Editing a nanobody against human neutrophil activating peptide 2

The target was a variant of human neutrophil activating peptide 2, with the sequence: DSDLYAELRCLCIKTTSGIHPKNIQSLEVIGKGTHCNQVEVIATLKDGRKICLDPDAPRIKKIVQKKLAGDESAD

The starting nanobody, numbered like the target sequentially along its chain, was: QVQLVESGGGLVQPGGSLRLSCAASGFTFSSSLMAWFRQAPGKEREGVSWLDADGSVTTYVDSVKDRFTISRHNANNTVYLQMNMLKPEDTAIYYCAADDSDYGIKYEEQFAYWGQGTQVTVSS

Modelled complex:
């Protein structure tokens, strides 16, 4: 509960929806919690950098859905 | 070459004010996420404040909220940290940092460019 502790530890300041899925090495979806009252979508790029994606953008939702489906499938 | 040069540090009494400046060159300043970090003696370096490329989104660590203000002037390639109501706990080397992407996470490992730091000492 961030109100009780006067602390917000969100990782993201600003988000983008302009990413090519082939540049993404992995995705992490972080739900709301005591550290942050927003859903965060973090992409780790193939060069190791981490960027923040807009969880509400339809394009990002598609990318997340596709990556989650791939994680559950046998290749 | 990328350069970030901090200035404005010094010795100040508790309750006093300082304004830090960071002059930037060698990269596209107007599209970069800017931040201030600080490192107190014997402690890990911590984030203090972050400012997006157009200056519209700011964030502060809780211990400096309502006392510190980050701002930027893109025409001069300069970011500022106005520090008011300074406390001995604010004593640290203050570093300016930049990331090429306005969408990076707040962790210091994400930031590609760093200044050499400017010392701020708050004591009587």
């Amino acid at each position: 509960d961030s109100d009780l502790y006067a602390e917000l530890r969100c990782l993201c300041i600003k988000t983008t929806s302009g990413i090519h899925p082939k540049n993404i090495q992995s995705l992490e979806v972080i739900g709301k919690g005591t550290h942050c009252n927003q859903v965060e979508v973090i992409a780790t790029l193939k060069d190791g950098r981490k960027i923040c994606l807009d969880p509400d953008a339809p394009r990002i939702k598609k990318i997340v859905q596709k990556k989650l489906a791939g994680d559950e499938s046998a290749d | 070459q990328v350069q970030l040069v901090e200035s404005g540090g010094g010795l100040v009494q508790p309750g006093g004010s300082l304004r830090l400046s960071c002059a930037a060159s060698g990269f596209t300043f107007s599209s970069s996420l800017m931040a201030w970090f600080r490192q107190a003696p014997g402690k890990e370096r911590e984030g203090v404040s972050w400012l997006d490329a157009d200056g519209s989104v700011t964030t502060y660590v809780d211990s400096v909220k309502d006392r510190f203000t980050i701002s930027r002037h893109n025409a001069n390639n300069t970011v500022y940290l106005q520090m008011n109501m300074l406390k001995p706990e604010d004593t640290a080397i203050y570093y300016c940092a930049a990331d090429d992407s306005d969408y990076g996470i707040k962790y210091e490992e994400q930031f590609a460019y760093w200044g050499q730091g400017t010392q701020v000492t708050v004591s009587s």

All structures and changes in binding described here were predicted by computer, and none was measured at the bench.

The first variant made two edits in the binder's CDR3 loop, Ile105→Leu and Tyr107→Phe. Ile105 had packed against the target's Leu11, Ile42 and Lys50, and Tyr107 against Leu11. The variant was expected to be a much weaker binder than the starting design, which remained the running best. It could not be placed reliably on the target. Moving a branch point and deleting a hydroxyl are modest changes, so the fit here may have been sensitive to shape.

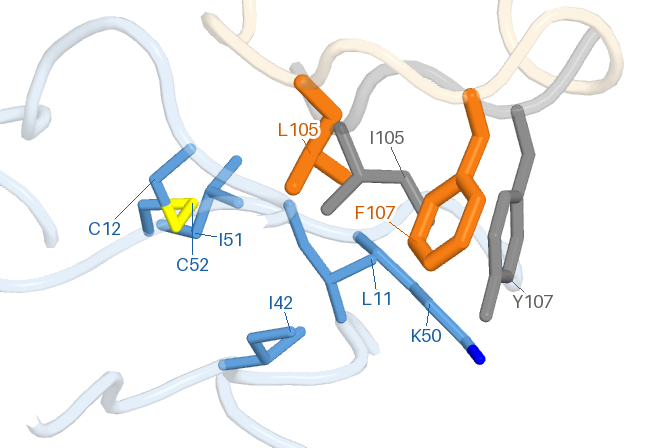
Ile105→Leu and Tyr107→Phe near the target's Leu11, Ile42 and Lys50, with old side chains gray, new ones orange and target residues blue. Dashes in these pictures mark polar contacts in a single prediction; some don't hold up in repeat predictions, and the text doesn't count them.

Asp99→Leu and Gln110→Glu came next, also in CDR3. Asp99 had formed a salt bridge with the target's Arg49, while Gln110 lay against Lys50 and hydrogen-bonded to its backbone. A weaker binder was expected, with no dependable position on the target, and the edits were dropped. Leucine cannot form a salt bridge, and glutamate lacks the amide that lets glutamine donate a hydrogen bond, so either loss could have mattered.

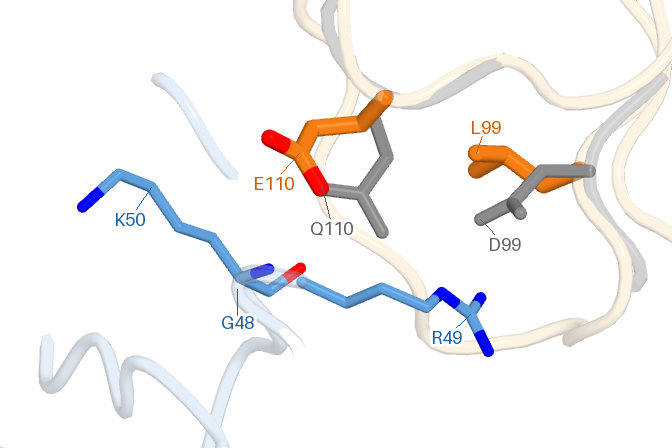
Asp99→Leu and Gln110→Glu, laid onto the earlier design's pose beside the target's Gly48, Arg49 and Lys50.

Another CDR3 variant combined Ser101→Lys with Ile105→Tyr. Ser101 had only grazed the target's Arg49 and Ile51, whereas Ile105 sat against Leu11, Ile42 and Lys50. This one was expected to be a stronger binder and became the running best.

Lys101 packed against the target's Arg49, and Tyr105 against Leu11, Lys50 and Cys52. The binder's Asp100 gained a salt bridge to Arg49, and its Tyr103 exchanged contacts with the target's Thr15 and Thr16 for Leu45 and Arg49. The larger side chains may have settled the loop more fully against the target's strands, though neither edit could be credited alone.

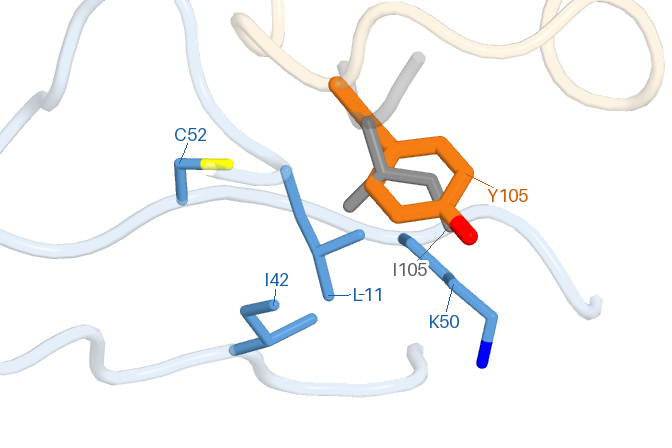
Ile105→Tyr among the target's Leu11, Ile42, Lys50 and Cys52.

Leu33→Gly in CDR1 was then paired with Trp50→Met in CDR2. Both original residues had rested on the target's Ile13. The result was expected to be a far weaker binder, and the running best stood. No clear arrangement of the complex emerged. Removing one side chain and replacing a rigid ring with a flexible chain probably stripped hydrophobic cover from Ile13, or loosened the nanobody's own packing.

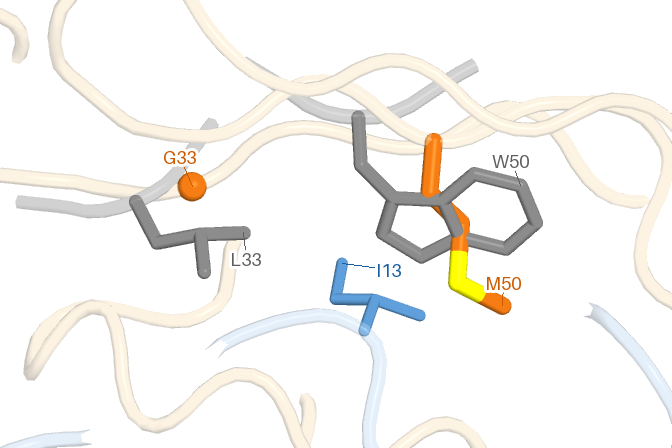
Leu33→Gly and Trp50→Met beside the target's Ile13.

The next edits were Asp102→Asn and Tyr103→Val in CDR3. Asp102 had made a salt bridge with the target's Lys14. Tyr103 had touched Leu45, Arg49, Lys50 and Ile51, with a backbone hydrogen bond to Cys52. Much weaker binding was expected, and the variant, whose placement was uncertain, was set aside. Asparagine removed a charge, and valine was probably too short to span the surface that the ring had covered.

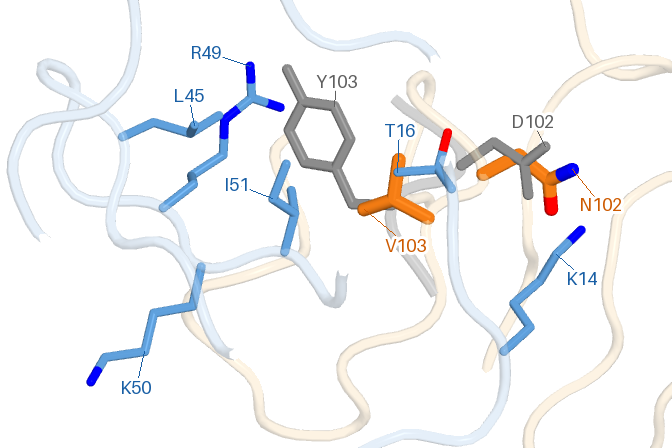
Asp102→Asn and Tyr103→Val with the target's Lys14, Leu45, Arg49, Lys50 and Ile51.

A single edit, Ala53→Ser, changed a CDR2 residue that had no lasting contact with the target. The variant was expected to be a much weaker binder and was not kept. Its position on the target was unresolved, and the contacts did not explain why one added hydroxyl should cost so much.

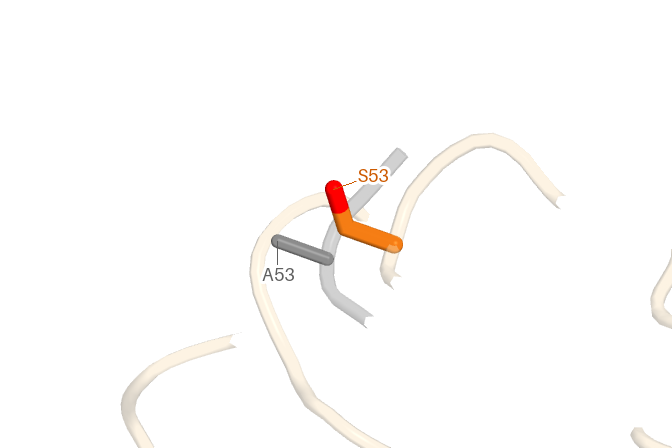
Ala53→Ser, with no target residue close enough to be drawn.

Thr58→Ala in CDR2 was tried with Gln110→Asn in CDR3. Thr58 had made no regular contact with the target, while Gln110 had packed on the target's Lys50 and bonded to its backbone. The pair was expected to give a stronger binder, and both edits entered the running best.

Asn110 retained the Lys50 contacts and added packing and a backbone hydrogen bond with Arg49. Ala58 stayed clear of the target. The shorter amide may have drawn the loop closer to the strand, although an indirect contribution from Ala58 could not be excluded.

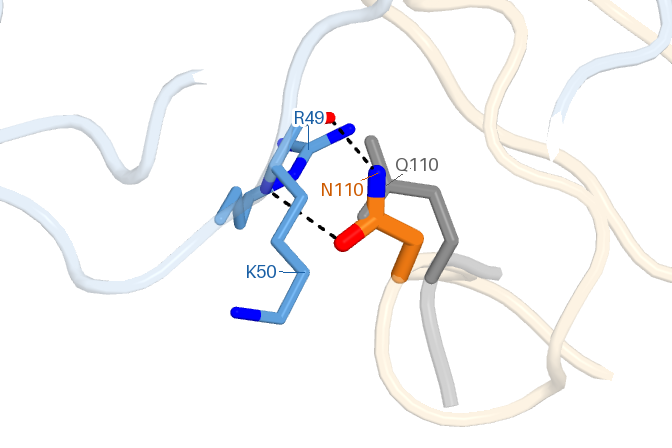
Gln110→Asn against the target's Arg49 and Lys50.

Asp102→Ser and Tyr103→Arg replaced the salt-bridge partner of the target's Lys14 and the ring lying across its Leu45, Arg49, Lys50 and Ile51. This variant was expected to be a far weaker binder, leaving the running best in place.

Ser102 lost touch with the target. Arg103 kept the backbone bond to Cys52 but no longer reached Leu45, and it brought a positive charge close to Arg49. The binder's Asp99 and Asp100 both lost their salt bridges to that arginine, and Asn110 stopped packing against it. A new backbone bond from the binder's Glu109 to Arg49 did not compensate. Repulsion probably disturbed the interactions gathered around Arg49.

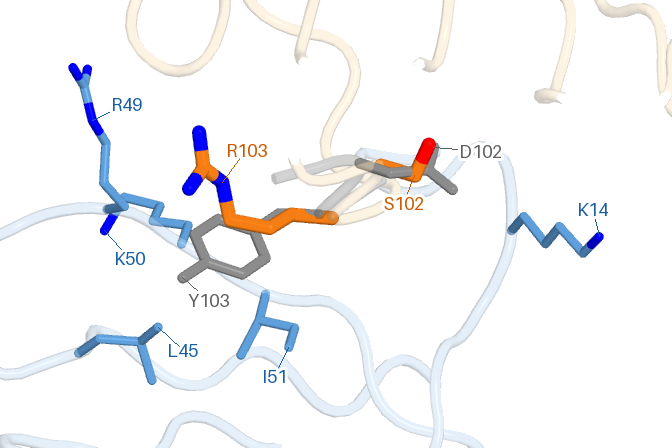
Asp102→Ser and Tyr103→Arg near the target's Lys14, Leu45 and Arg49.

The following variant carried Asp99→Tyr and Tyr105→Asn. Asp99 had paired with the target's Arg49, and Tyr105 by then touched Leu11, Ile42, Lys50 and Cys52. It was expected to bind much more weakly and was discarded. Although no trustworthy complex was obtained, plausible costs were the missing charge pair and a small polar group left on a largely hydrophobic patch.

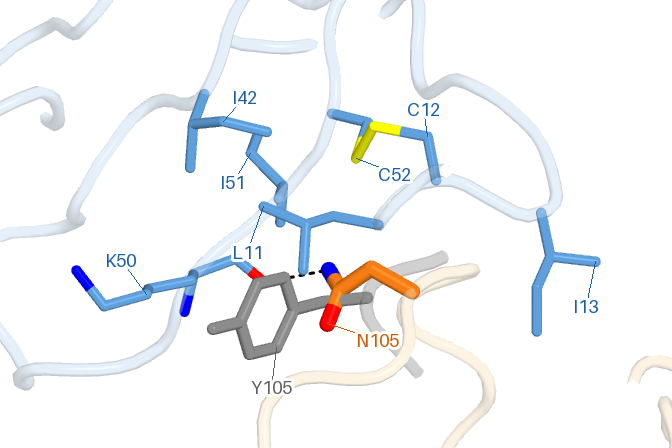
Tyr105→Asn with the target's Leu11, Ile42, Lys50 and Cys52.

Tyr103→Pro and Gly104→Asn altered two CDR3 residues that made backbone hydrogen bonds, to the target's Cys52 and Ile13 respectively. Tyr103 also covered Leu45 and Arg49 through Ile51. The expectation was a much weaker binder, so neither edit was retained. The binding arrangement was unclear. Proline has no backbone NH to donate, and replacing glycine restricts the chain's shape, so the two may have disrupted the backbone pairing as well as removing the ring.

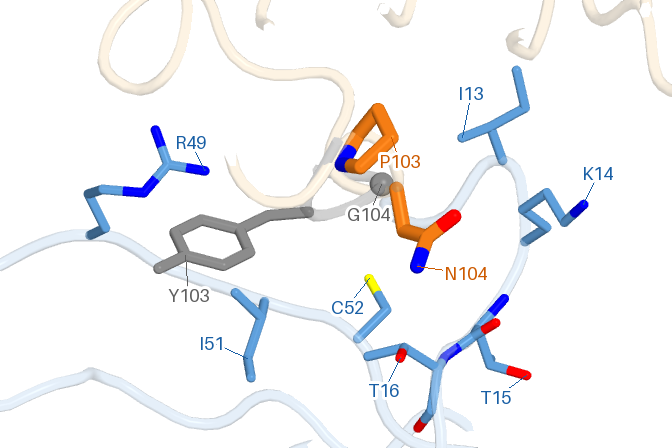
Tyr103→Pro and Gly104→Asn near the target's Ile13, Arg49, Ile51 and Cys52.

Thr59→Ile in CDR2 accompanied Asn110→Lys in CDR3. Thr59 had touched the target's Ile13, and Asn110 had packed and hydrogen-bonded along Arg49 and Lys50. The variant was expected to be a far weaker binder than the running best, which was unchanged. It found no convincing position. Lysine would have brought positive charge to two basic residues, while isoleucine might have crowded Ile13.

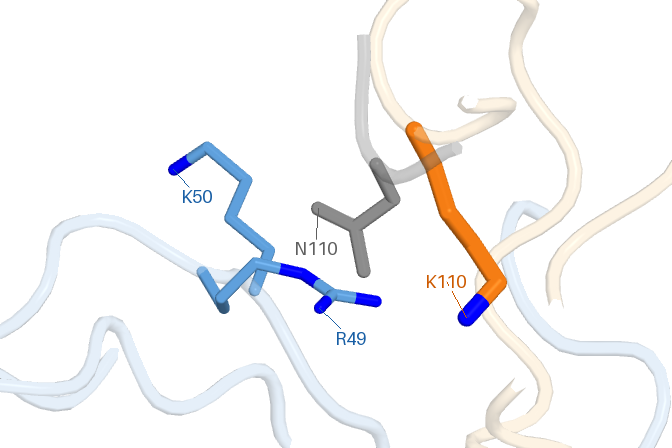
Asn110→Lys beside the target's Arg49 and Lys50.

Tyr107→Gly, made alone, removed a CDR3 ring that had packed against the target's Leu11. The variant was expected to be a stronger binder and took over as the running best.

Gly107 made no persistent contact with the target, but the binder's Val57 regained the contact with Ile13 that it had in the starting design. Less bulk or a more flexible backbone may have let the nanobody seat itself better. A side chain could evidently touch the target without being the most favorable choice for its position.

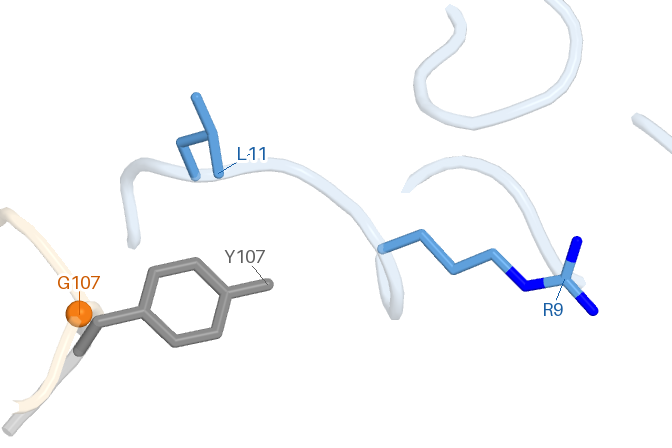
Tyr107→Gly near the target's Arg9 and Leu11.

Next, Tyr105→Ile restored a starting residue, together with Asn110→Ala. Tyr105 had covered the target's Leu11, Ile42, Lys50 and Cys52, and Asn110 had held Arg49 and Lys50. A much weaker binder was expected, and the edits went no further. The complex was poorly defined. Isoleucine offered less surface than tyrosine and alanine had no side-chain hydrogen bonds to offer, so two contact points may have weakened at once.

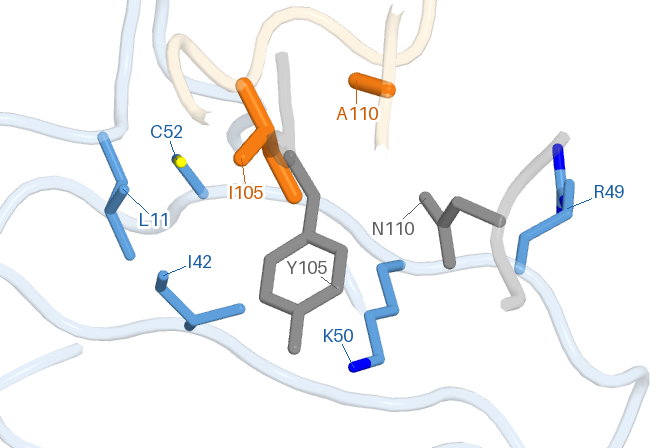
Tyr105→Ile and Asn110→Ala with the target's Leu11, Ile42, Arg49, Lys50 and Cys52.

Asp52→Tyr in CDR2 was combined with Asn110→Glu. Asp52 had lain against the target's Lys14, and Asn110 along Arg49 and Lys50. This variant too was expected to be a much weaker binder and was passed over. It had no well-supported placement. Glutamate might seem suited to basic neighbors, but it could not reproduce an amide's hydrogen bonding, and tyrosine may have been too bulky beside Lys14.

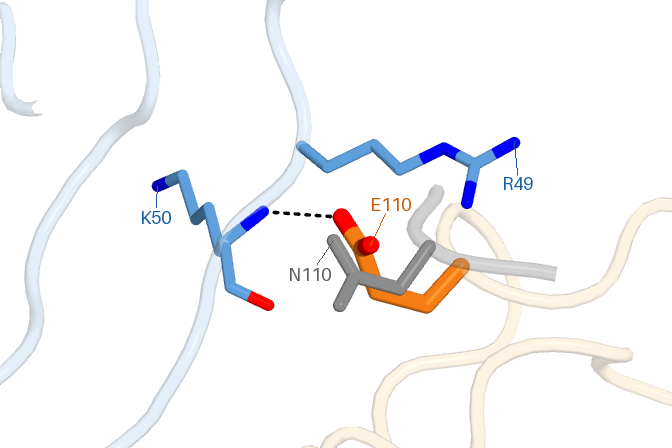
Asn110→Glu next to the target's Arg49 and Lys50.

Val57→Trp and Asn110→Arg enlarged the CDR2 residue touching the target's Ile13 and the CDR3 residue bonded to its Arg49 and Lys50. Binding was expected to be far weaker, and the running best was retained. With no reliable structure, the cause stayed open. Tryptophan may not have fitted, and arginine risked repulsion from the basic strand.

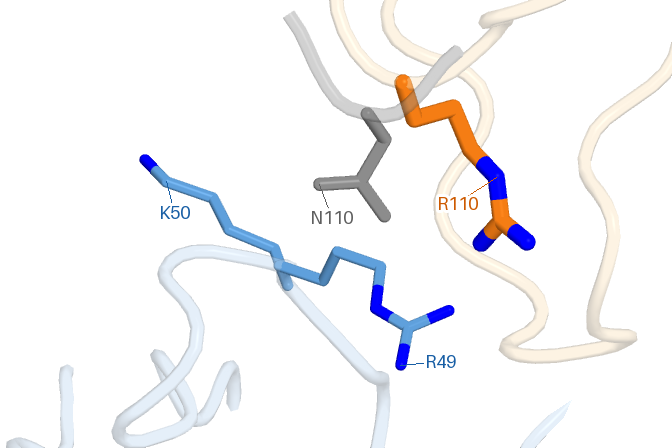
Asn110→Arg alongside the target's Arg49 and Lys50.

Lys101→Arg and Asp102→Asn changed the residue packed against the target's Arg49 and the one salt-bridged to its Lys14. The variant was expected to be about as strong a binder as the running best, and did not replace it.

Arg101 placed its charge near the target's Arg49, Asn102 only brushed Lys14, and the binder's Asn110 lost its backbone bond to Arg49. The contacts did not explain why these changes cost so little. The result did suggest that the Lys14 salt bridge was dispensable here, and that position 103 had mattered more in the earlier edits of 102 and 103.

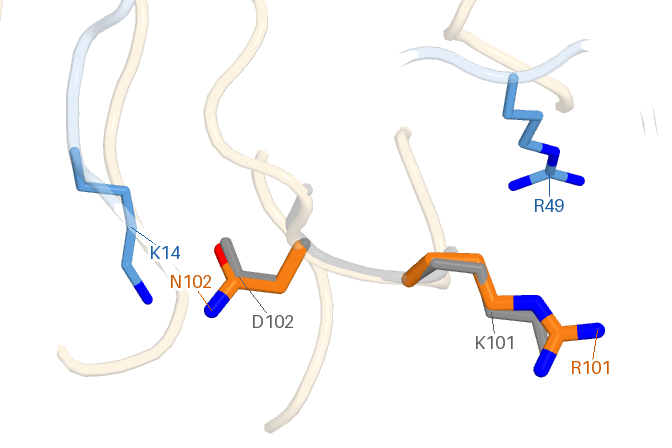
Lys101→Arg and Asp102→Asn with the target's Lys14 and Arg49.

Tyr105→Ile was also tried with Lys106→Gly in CDR3. Tyr105 had packed on the target's Leu11, Ile42, Lys50 and Cys52, while Lys106 had packed on Cys10 and Leu11 and hydrogen-bonded to the backbone of both. The variant was expected to be a much weaker binder and was not adopted. Its location on the target remained doubtful. The edits probably removed too much packing around Leu11, and a second glycine beside Gly107 may have left the loop too mobile.

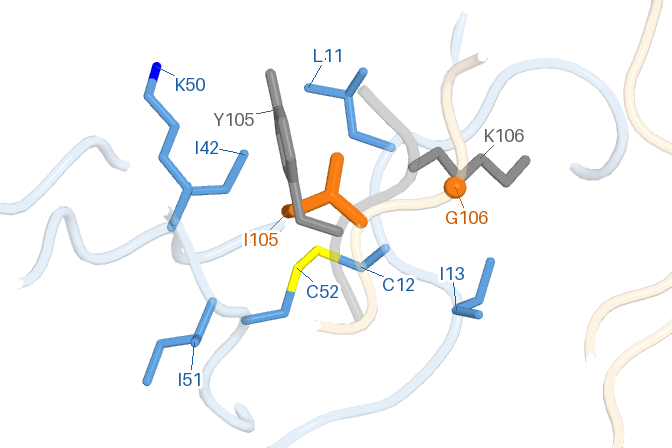
Tyr105→Ile and Lys106→Gly near the target's Leu11, Ile42, Lys50 and Cys52.

The best design overall carried Thr58→Ala, Ser101→Lys, Ile105→Tyr, Tyr107→Gly and Gln110→Asn. It was expected to be a much stronger binder than the starting nanobody, although its predicted interface was only moderately certain. Its sequence was: QVQLVESGGGLVQPGGSLRLSCAASGFTFSSSLMAWFRQAPGKEREGVSWLDADGSVATYVDSVKDRFTISRHNANNTVYLQMNMLKPEDTAIYYCAADDKDYGYKGEENFAYWGQGTQVTVSS

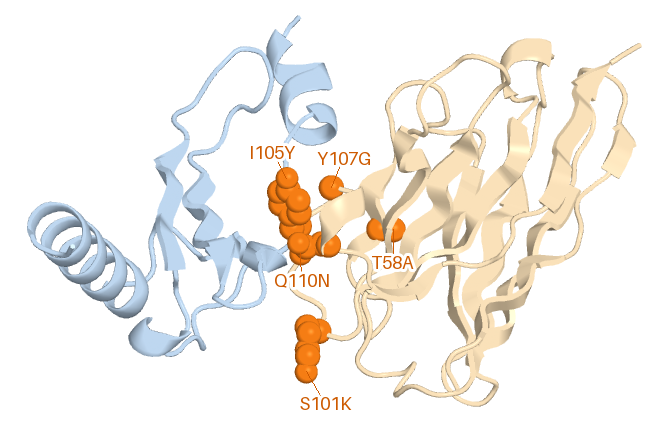
The final complex, with the target pale blue, the binder pale orange and the side chains that differ from the start as orange spheres.

The predictions favored a binder whose CDR3 made backbone hydrogen bonds to the target's Cys52, Ile13 and Leu11 through positions 103, 104 and 106. They favored tyrosines at 103 and 105 to cover the surface around the target's Leu45, Ile51, Leu11 and Ile42, with glycine between them and lysine at 106. The target's Arg49 was best met by aspartates at 99 and 100, packing from Lys101, and a short neutral amide at 110 that also reached Lys50. Glycine was preferred to tyrosine at 107. In CDR2, Val57 and Thr59 supplied compact contacts with the target's Ile13. Asp52 and Asp102 flanked its Lys14, though the charge at 102 appeared optional.

The predictions disfavored variants that lost the ring at 103 or 105, removed the acid at 99, put a charge or alanine at 110, trimmed residues 33, 50 or 106, or added bulk at 52, 57 or 59. Those warnings came from paired edits and so were less certain for any one position. Serine at 53 was disfavored on its own, despite replacing a residue that lay outside the contacts.